# Editing an antibody Fv against the SMARCAL1 HARP domain

The site posed a problem of mixed chemistry: charged side chains, which are costly to pull out of water, lay among aromatic rings and small loop residues that offered surfaces for packing. It belonged to the HARP domain of bovine SMARCAL1 (SWI/SNF-related matrix-associated actin-dependent regulator of chromatin subfamily A-like protein 1). All structures and changes in binding described here were predicted, and none was measured.

Target sequence: VVGSQQGRCIRNGERFQVKIGYNEALIAVFKSLPSRSYDPATKTWNFSMTDYGPLMKAAQRLPGITLQPLE

Starting Fv: VH: QVQLVQSGAEVKKPGSSVKVSCKASGYTFTDAVIHWVRQAPGQGLEWIGVIDPKKGRTAYNQKFKGRATITADKSTSTAYMELSSLRSEDTAVYYCARDKFDEDGGPSIIDVWGQGTLVTVSS VL: QIQLTQSPSSLSASVGDRVTITCSASSSVYILYWYQQKPGKAPKAWIYKASTLQSGVPSRFSGSGSGTDYTLTISSLQPEDFATYYCQQYDFGSWTFGGGTKVEIK

This is the structural model for those sequences.
Amino acid sequence: VVGSQQGRCIRNGERFQVKIGYNEALIAVFKSLPSRSYDPATKTWNFSMTDYGPLMKAAQRLPGITLQPLE
Amino acid sequence: QVQLVQSGAEVKKPGSSVKVSCKASGYTFTDAVIHWVRQAPGQGLEWIGVIDPKKGRTAYNQKFKGRATITADKSTSTAYMELSSLRSEDTAVYYCARDKFDEDGGPSIIDVWGQGTLVTVSS
Amino acid sequence: QIQLTQSPSSLSASVGDRVTITCSASSSVYILYWYQQKPGKAPKAWIYKASTLQSGVPSRFSGSGSGTDYTLTISSLQPEDFATYYCQQYDFGSWTFGGGTKVEIK
């Protein structure tokens, strides 16, 4: 794959956030998750930990991105 | 029509503080975030920080952390930026700017700027 | 923090010239924006998402780039285009401007 975006997840209690550059396909994944929340001041997405598994699985299928897991 | 109207020019002594206001009109104040940017004479643009008036959340350029305080008053649709411990290098035009964000995390649109407020710091 | 380096810092050109200015980021940015500023006035939003022209911006302006390298091009410079152009990025609570490129009449 030409051009790869790197990102990571950061846990804060019962929620986690995803830090990655703008990617339309990944944002579509975020929008599909019931616990999604977007912070416009920091331009960051956060989710309930119950969405972590589904998010990581969906992101794995997207070409050109890599999300570093929480551990 | 969307407008951001800032308070007037100020002359300050070193060590003092200044508080610049930015009154928004023509839109629902809590539907956008407000950035503060400054420009020293003959120099480029420098970001100070941002406020989300809906939630009161702020973020700051690390350079100004500890000296800059950004607030918003929803009842008057007004954002404020206070800069303390002023030095001569803080002489600049200070701007507020509206960032009309996409609630679904798409690209933001920074579409309206205030007219600027000249703050002069001199001994 | 991401640093944005604009090149050149200034240029002189004639009406009708093709002008290209660049913006290089120290690491990949979320979204890149361009602003136009005339002396004594606030900046105006000009190009967002690297290549999308703001409403009212003439079609002689274009933007391109991705990742770390971006350009703004004016295909045929007009008298009203003499201004300073800034690139800007915004991600992770961080807003950074390039140093600006001043475009002057020759």

Residues were numbered sequentially along each chain, without an antibody numbering scheme. At the start, heavy Arg57 and Asp99 formed salt bridges with target Asp39 and Lys43, respectively. Heavy Val33 and Phe101 rested on target Pro40, while heavy Pro107 and light Tyr30 and Ile31 gathered around target Tyr22. Each trial was compared with the parent sequence, meaning the best design up to that point.

## The heavy chain at target Pro40 and Lys43

Trial 1 combined heavy K55R and F101Y and was predicted to strengthen binding. Heavy Lys55 had only grazed target Tyr38, whereas arginine lay against target Pro40. Heavy Tyr101 kept the contact that phenylalanine had made with the same proline. Fuller coverage of the proline ring may have helped, though neither edit was tested alone. Both were carried forward.

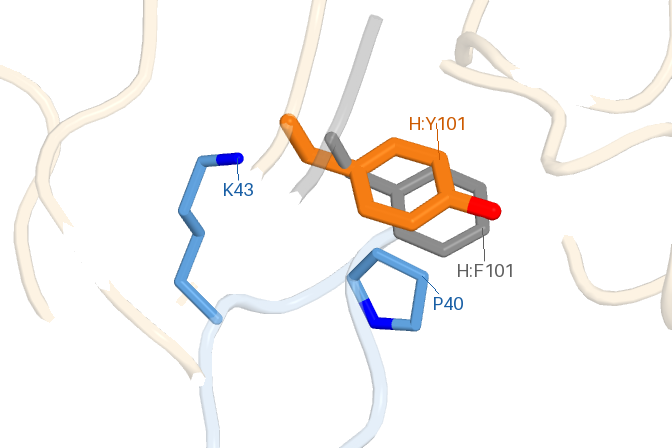
Heavy F101Y beside target Pro40 and Lys43, with the old side chain gray, the new one orange and target residues blue. These views use one predicted model apiece and draw its polar contacts as dashes; only those that persist from model to model count as bonds in the text.

In trial 2, heavy V33L and D99E with light V29A came out ahead in the prediction, and all three entered the parent sequence. Heavy Leu33 still met target Pro40, heavy Glu99 still paired with target Lys43, and light position 29 had no steady target contact either way. The longer side chains may have reached their partners more comfortably, but the contacts did not reveal the cause.

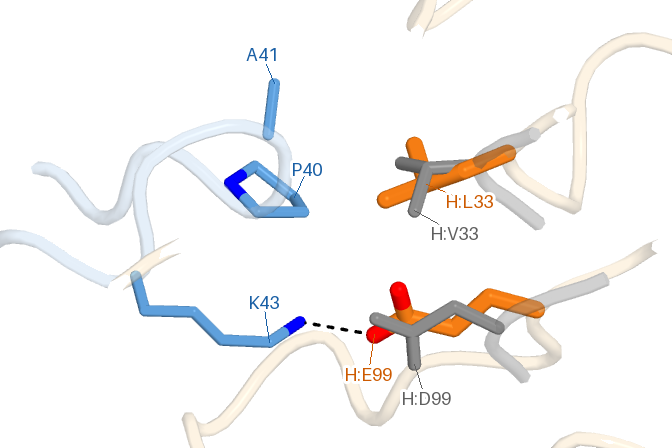
Heavy V33L and D99E with target Pro40, Ala41 and Lys43.

## Both chains around target Tyr22, Lys43 and Lys19

Heavy P107Y and light I31V, paired in trial 3, were predicted to be deleterious and were dropped. Tyrosine preserved the proline's contact with target Tyr22, but the shorter light Val31 hardly reached that ring. Looser packing there may have outweighed new hydrogen bonds elsewhere.

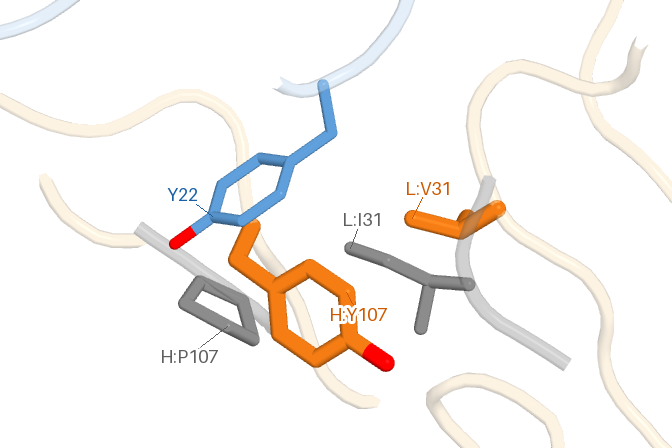
Heavy P107Y and light I31V around target Tyr22.

Trial 4 made a single edit, light Y90D, which was predicted to be beneficial. Tyrosine had simply leaned on target Lys43; aspartate kept that contact and added a salt bridge, giving the lysine a second acidic partner alongside heavy Glu99. Heavy Ser108 lost its hydrogen bond to the lysine, while light Tyr30 gained a backbone hydrogen bond with target Tyr22. Better charge pairing was the likeliest explanation, and the edit was kept.

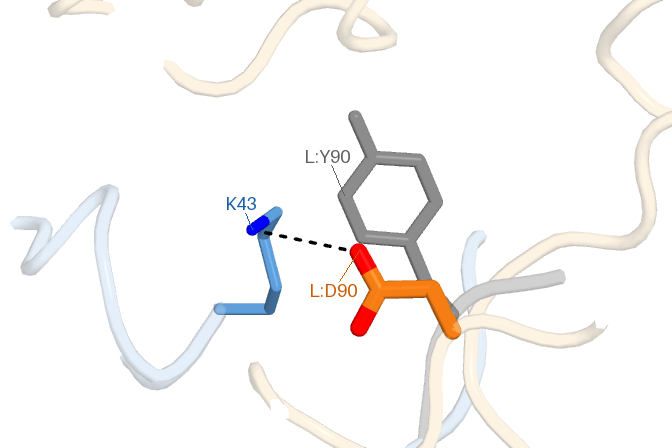
Light Y90D next to target Lys43.

Light F92S, alone in trial 5, was predicted to weaken binding. Phenylalanine had spanned target Lys19, Ile20 and Lys43, whereas serine offered just a hydrogen bond to target Lys19. Even a new salt bridge from light Asp91 to that lysine did not compensate. Lysines have long hydrocarbon stems, and covering these and the isoleucine probably mattered more. Phenylalanine stayed.

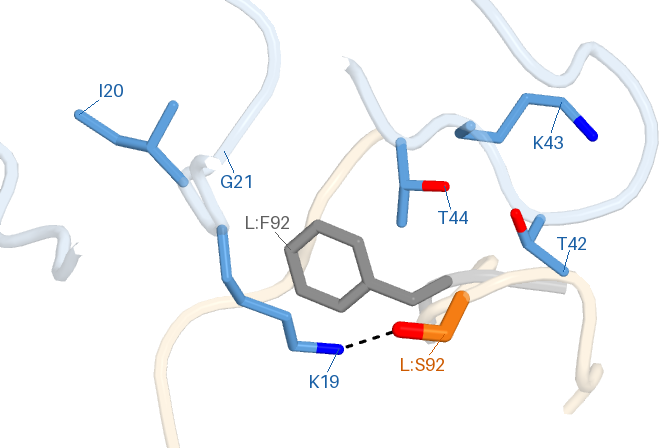
Light F92S with target Lys19, Ile20 and Lys43.

## Heavy CDR3 near target Lys31 and Trp45

Trial 6, heavy D104Y with G105I, came out far behind in the prediction and was discarded. Both original residues had only brushed the target. Heavy Tyr104 now lay against target Lys31 and made a backbone hydrogen bond to it, while heavy Ile105 made little contact. Meanwhile, target Tyr22 lost its backbone bond with light Tyr30 and its packing with light Ile31, suggesting that the altered loop disturbed the light chain's fit.

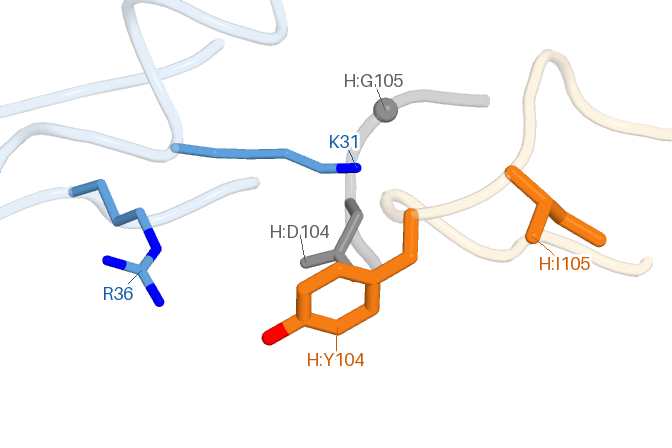
Heavy D104Y and G105I near target Lys31 and Arg36, with the old binder laid onto the new pose.

Heavy D31S, K100D and G105K made up trial 7 and were predicted to be strongly damaging. Heavy positions 31 and 100 had no steady target contact before or after, and heavy Lys105 touched the target as faintly as glycine had. Farther away, light Ile31 left target Tyr22 and light Phe92 left target Lys43. The harm seemed indirect and could not be assigned to one edit. The parent sequence stood.

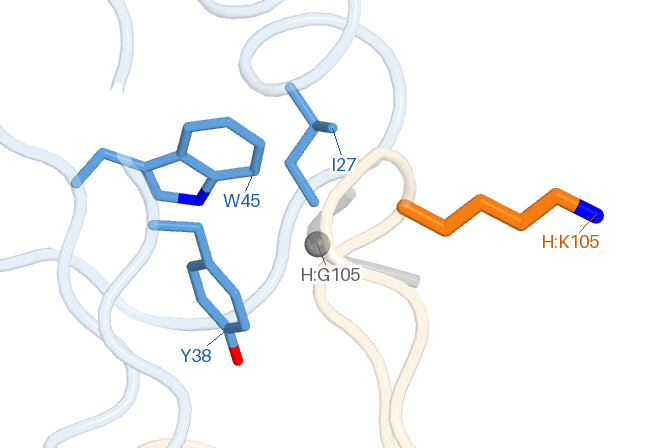
Heavy G105K with target Ile27, Tyr38 and Trp45.

## The light chain loops and their heavy chain neighbors

For trial 8, heavy R57F and Y101L with light F92H, the prediction was much weaker binding. Heavy Phe57 exchanged the salt bridge to target Asp39 for packing against target Ala41 and Thr42, while heavy Leu101 stayed on target Pro40. Light His92 formed hydrogen bonds to the target backbone but gave up target Ile20. Either the lost charge pair or the lost nonpolar contact could have contributed, and nothing was retained.

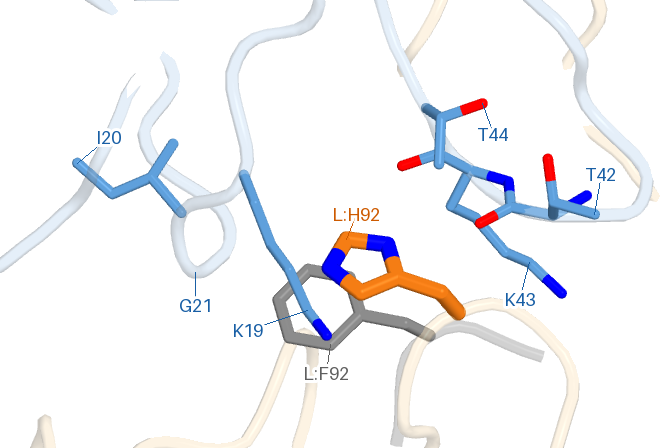
Light F92H among target Lys19, Ile20, Thr42, Lys43 and Thr44.

Trial 9 joined heavy L33Q to light I31Y and F92M and came out behind in the prediction. Heavy Gln33 remained against target Ala41. Light Tyr31 reached more of the target than isoleucine had, but its neighbor, light Tyr30, lost both packing and backbone bonding with target Tyr22. Light Met92 traded target Ile20 and Lys43 for Thr44. The new contacts apparently did not repay the displaced ones, and the edits were set aside.

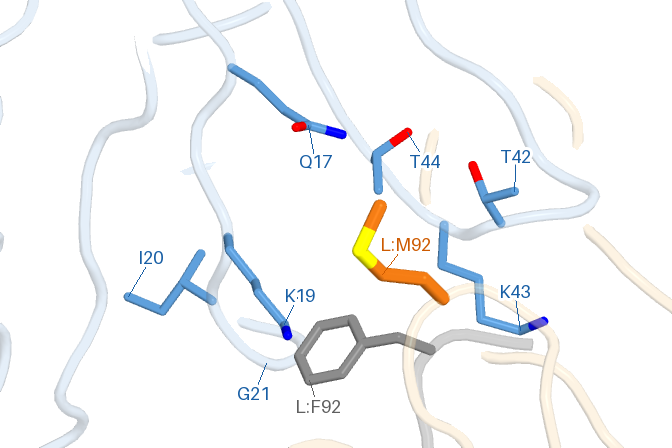
Light F92M facing target Lys19, Ile20, Lys43 and Thr44.

Light Y30Q, K49H and G93Y, in trial 10, were predicted to be highly deleterious and were rejected. In the parent sequence, light Tyr30 had contacted target Gly21, Tyr22 and Lys43, light Lys49 had met target Tyr22 and paired with Glu24, and light Gly93 had skimmed target Ala41 to Lys43. The edited Fv could not be placed reliably on the target, so there were no new contacts to interpret.

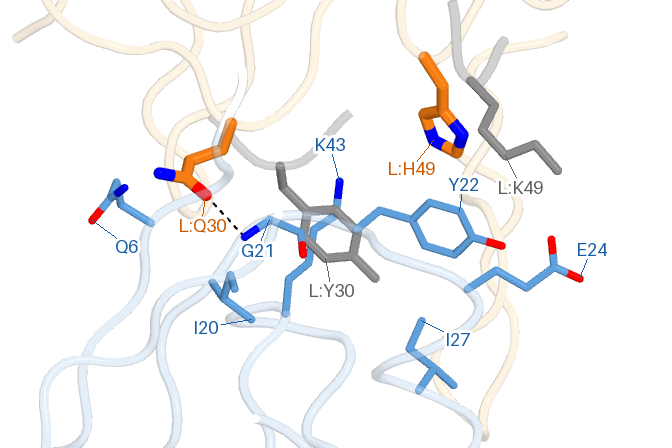
Light Y30Q and K49H with target Gly21, Tyr22, Glu24 and Lys43.

Trial 11 introduced heavy L33V with light D90N and F92V, a set predicted to weaken binding. Light Asn90 still touched target Lys43 but, being neutral, could not form the salt bridge. Light Val92 kept target Lys19 and Ile20 while trading Lys43 for Thr44, and heavy Val33 met target Pro40 instead of Ala41. The result agreed with a role for charge at light position 90, without isolating it. None of these edits was adopted.

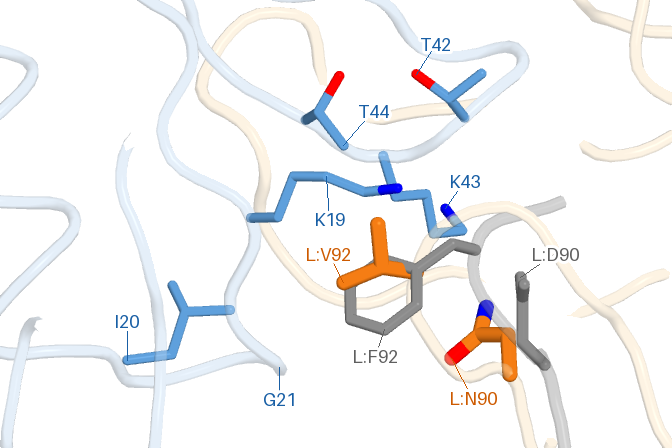
Light F92V and D90N near target Lys19, Ile20, Lys43 and Thr44.

## Heavy CDR3 and the target's aromatic patch

Heavy E103M and G105I with light F92Y, in trial 12, came out far behind in the prediction and were not kept. Heavy Met103 settled against target Tyr22, Ile27, Tyr38 and Trp45, far more contact than glutamate had made, while heavy Ile105 stayed peripheral. However, light Tyr92 held only target Lys19, and target Tyr22 lost heavy Pro107, light Ile31 and its backbone bond with light Tyr30. Filling the patch may have come at the expense of the existing fit.

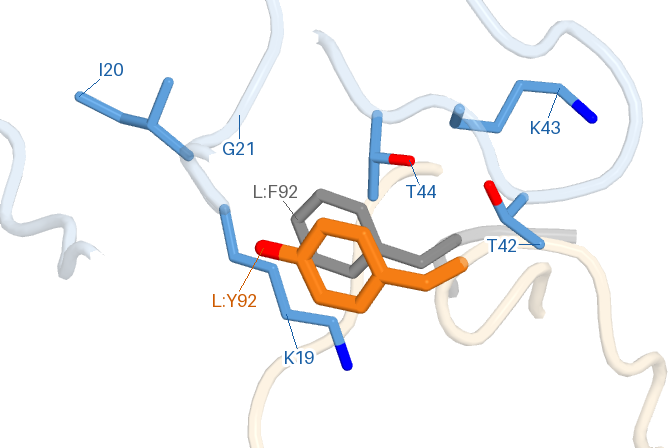
Light F92Y beside target Lys19, Ile20 and Lys43.

Trial 13 combined heavy E103N and G105K with light K49R and was predicted to be severely damaging. Heavy Lys105 lay across target Tyr38 and Trp45, but heavy Asn103 had no steady contact. Light Arg49 kept target Tyr22 without reproducing lysine's salt bridge to target Glu24, and light Phe92 slipped off target Lys43. These losses may have contributed, and the parent sequence was unchanged.

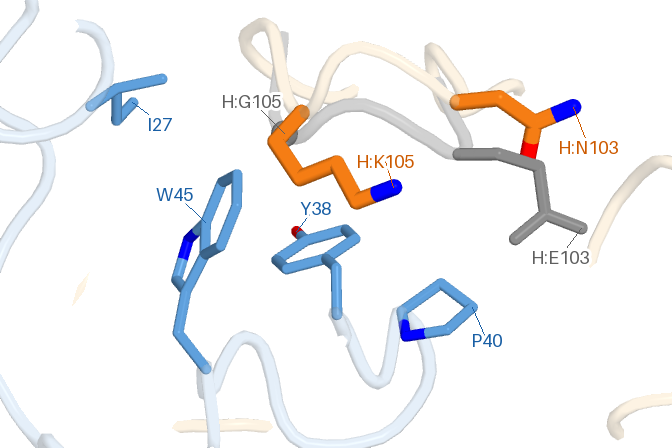
Heavy G105K and E103N with target Ile27, Tyr38, Pro40 and Trp45.

In trial 14, heavy D31S, G105K and P107I were predicted to be slightly advantageous and were carried forward. Heavy Ile107 took over proline's contact with target Tyr22, heavy Lys105 only grazed the surface, and heavy Ser31 had no steady partner. Nearby, heavy Glu103 gained packing with target Tyr38, and heavy Asp104 paired with target Lys31 and Arg36, although light Lys49 lost its salt bridge.

Trial 7 had shared two of these edits, with heavy K100D in place of P107I. The wide gap between them therefore pointed to harm from K100D, help from P107I, or both, perhaps through the shape of the loop.

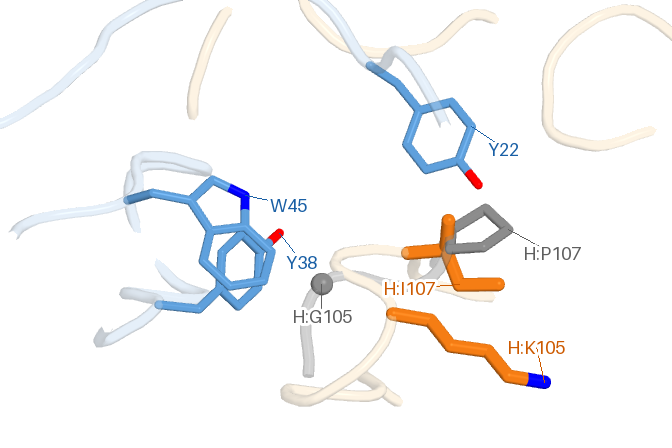
Heavy G105K and P107I near target Tyr22, Tyr38 and Trp45.

## The base of heavy CDR3

Heavy E99D and I109A, in trial 15, came out behind in the prediction and were dropped. Aspartate kept the salt bridge to target Lys43, and heavy position 109 had no steady target contact in either form. The contacts left the result unexplained; shorter reach or poorer internal support for the loop were possibilities.

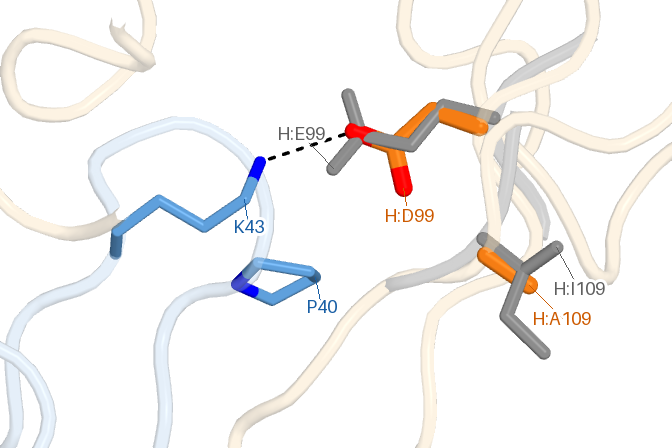
Heavy E99D and I109A with target Pro40 and Lys43.

Trial 16, heavy E99D, Y101F and K105S, was predicted to weaken binding greatly. Heavy Asp99 again paired with target Lys43, heavy Phe101 touched target Tyr38 as well as Pro40, and heavy Ser105 met target Tyr22. Yet that tyrosine lost heavy Ile107 and its backbone bond with light Tyr30, and heavy Asp104 lost target Arg36. A rearranged loop was a plausible cause, and the edits were discarded.

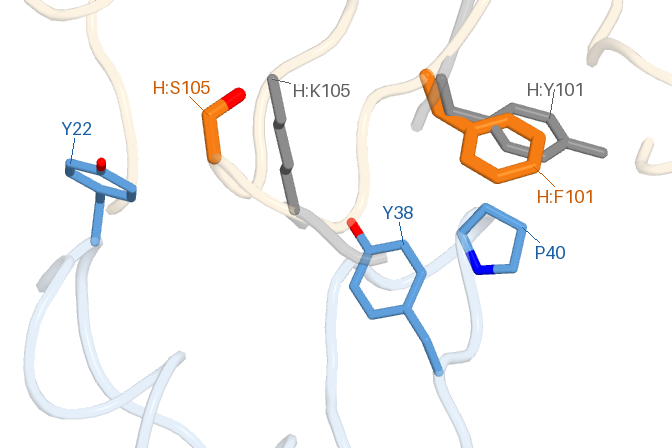
Heavy Y101F and K105S beside target Tyr22, Tyr38 and Pro40.

## The whole interface

The best design was the one from trial 14, which came out far ahead of the start in the prediction and had a confidently modelled interface. It carried heavy D31S, V33L, K55R, D99E, F101Y, G105K and P107I, with light V29A and Y90D.

Final Fv: VH: QVQLVQSGAEVKKPGSSVKVSCKASGYTFTSALIHWVRQAPGQGLEWIGVIDPKRGRTAYNQKFKGRATITADKSTSTAYMELSSLRSEDTAVYYCAREKYDEDKGISIIDVWGQGTLVTVSS VL: QIQLTQSPSSLSASVGDRVTITCSASSSAYILYWYQQKPGKAPKAWIYKASTLQSGVPSRFSGSGSGTDYTLTISSLQPEDFATYYCQQDDFGSWTFGGGTKVEIK

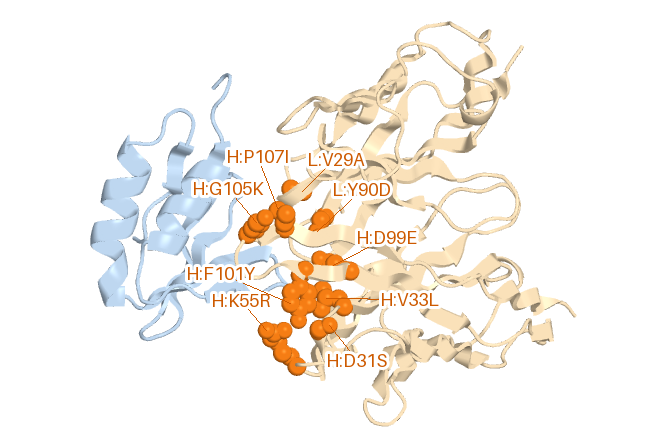
The final complex, with the target pale blue, the binder pale orange and side chains that differ from the start as orange spheres.

The predictions favored acidic partners for target Lys43: aspartate at light 90, the only gain traced to a single edit, and, less certainly, glutamate at heavy 99. They also favored phenylalanine at light 92, across target Lys19, Ile20 and Lys43. Every design that replaced it fell behind, although only serine was tested alone.

Support for the other positions came from combined edits. The favored arrangement surrounded target Tyr22 with light Tyr30, Ile31 and Lys49 and the nonpolar heavy Ile107, and covered target Pro40 with the flat groups of heavy Arg55 and Tyr101. It also matched charges, with heavy Arg57 opposite target Asp39 and heavy Asp104 opposite target Lys31 and Arg36.

The predictions argued against trading the ring at light 92 for polar contacts, against removing the charge at light 90 or heavy 57, and against bulky additions that won new contacts while loosening the hold on target Tyr22.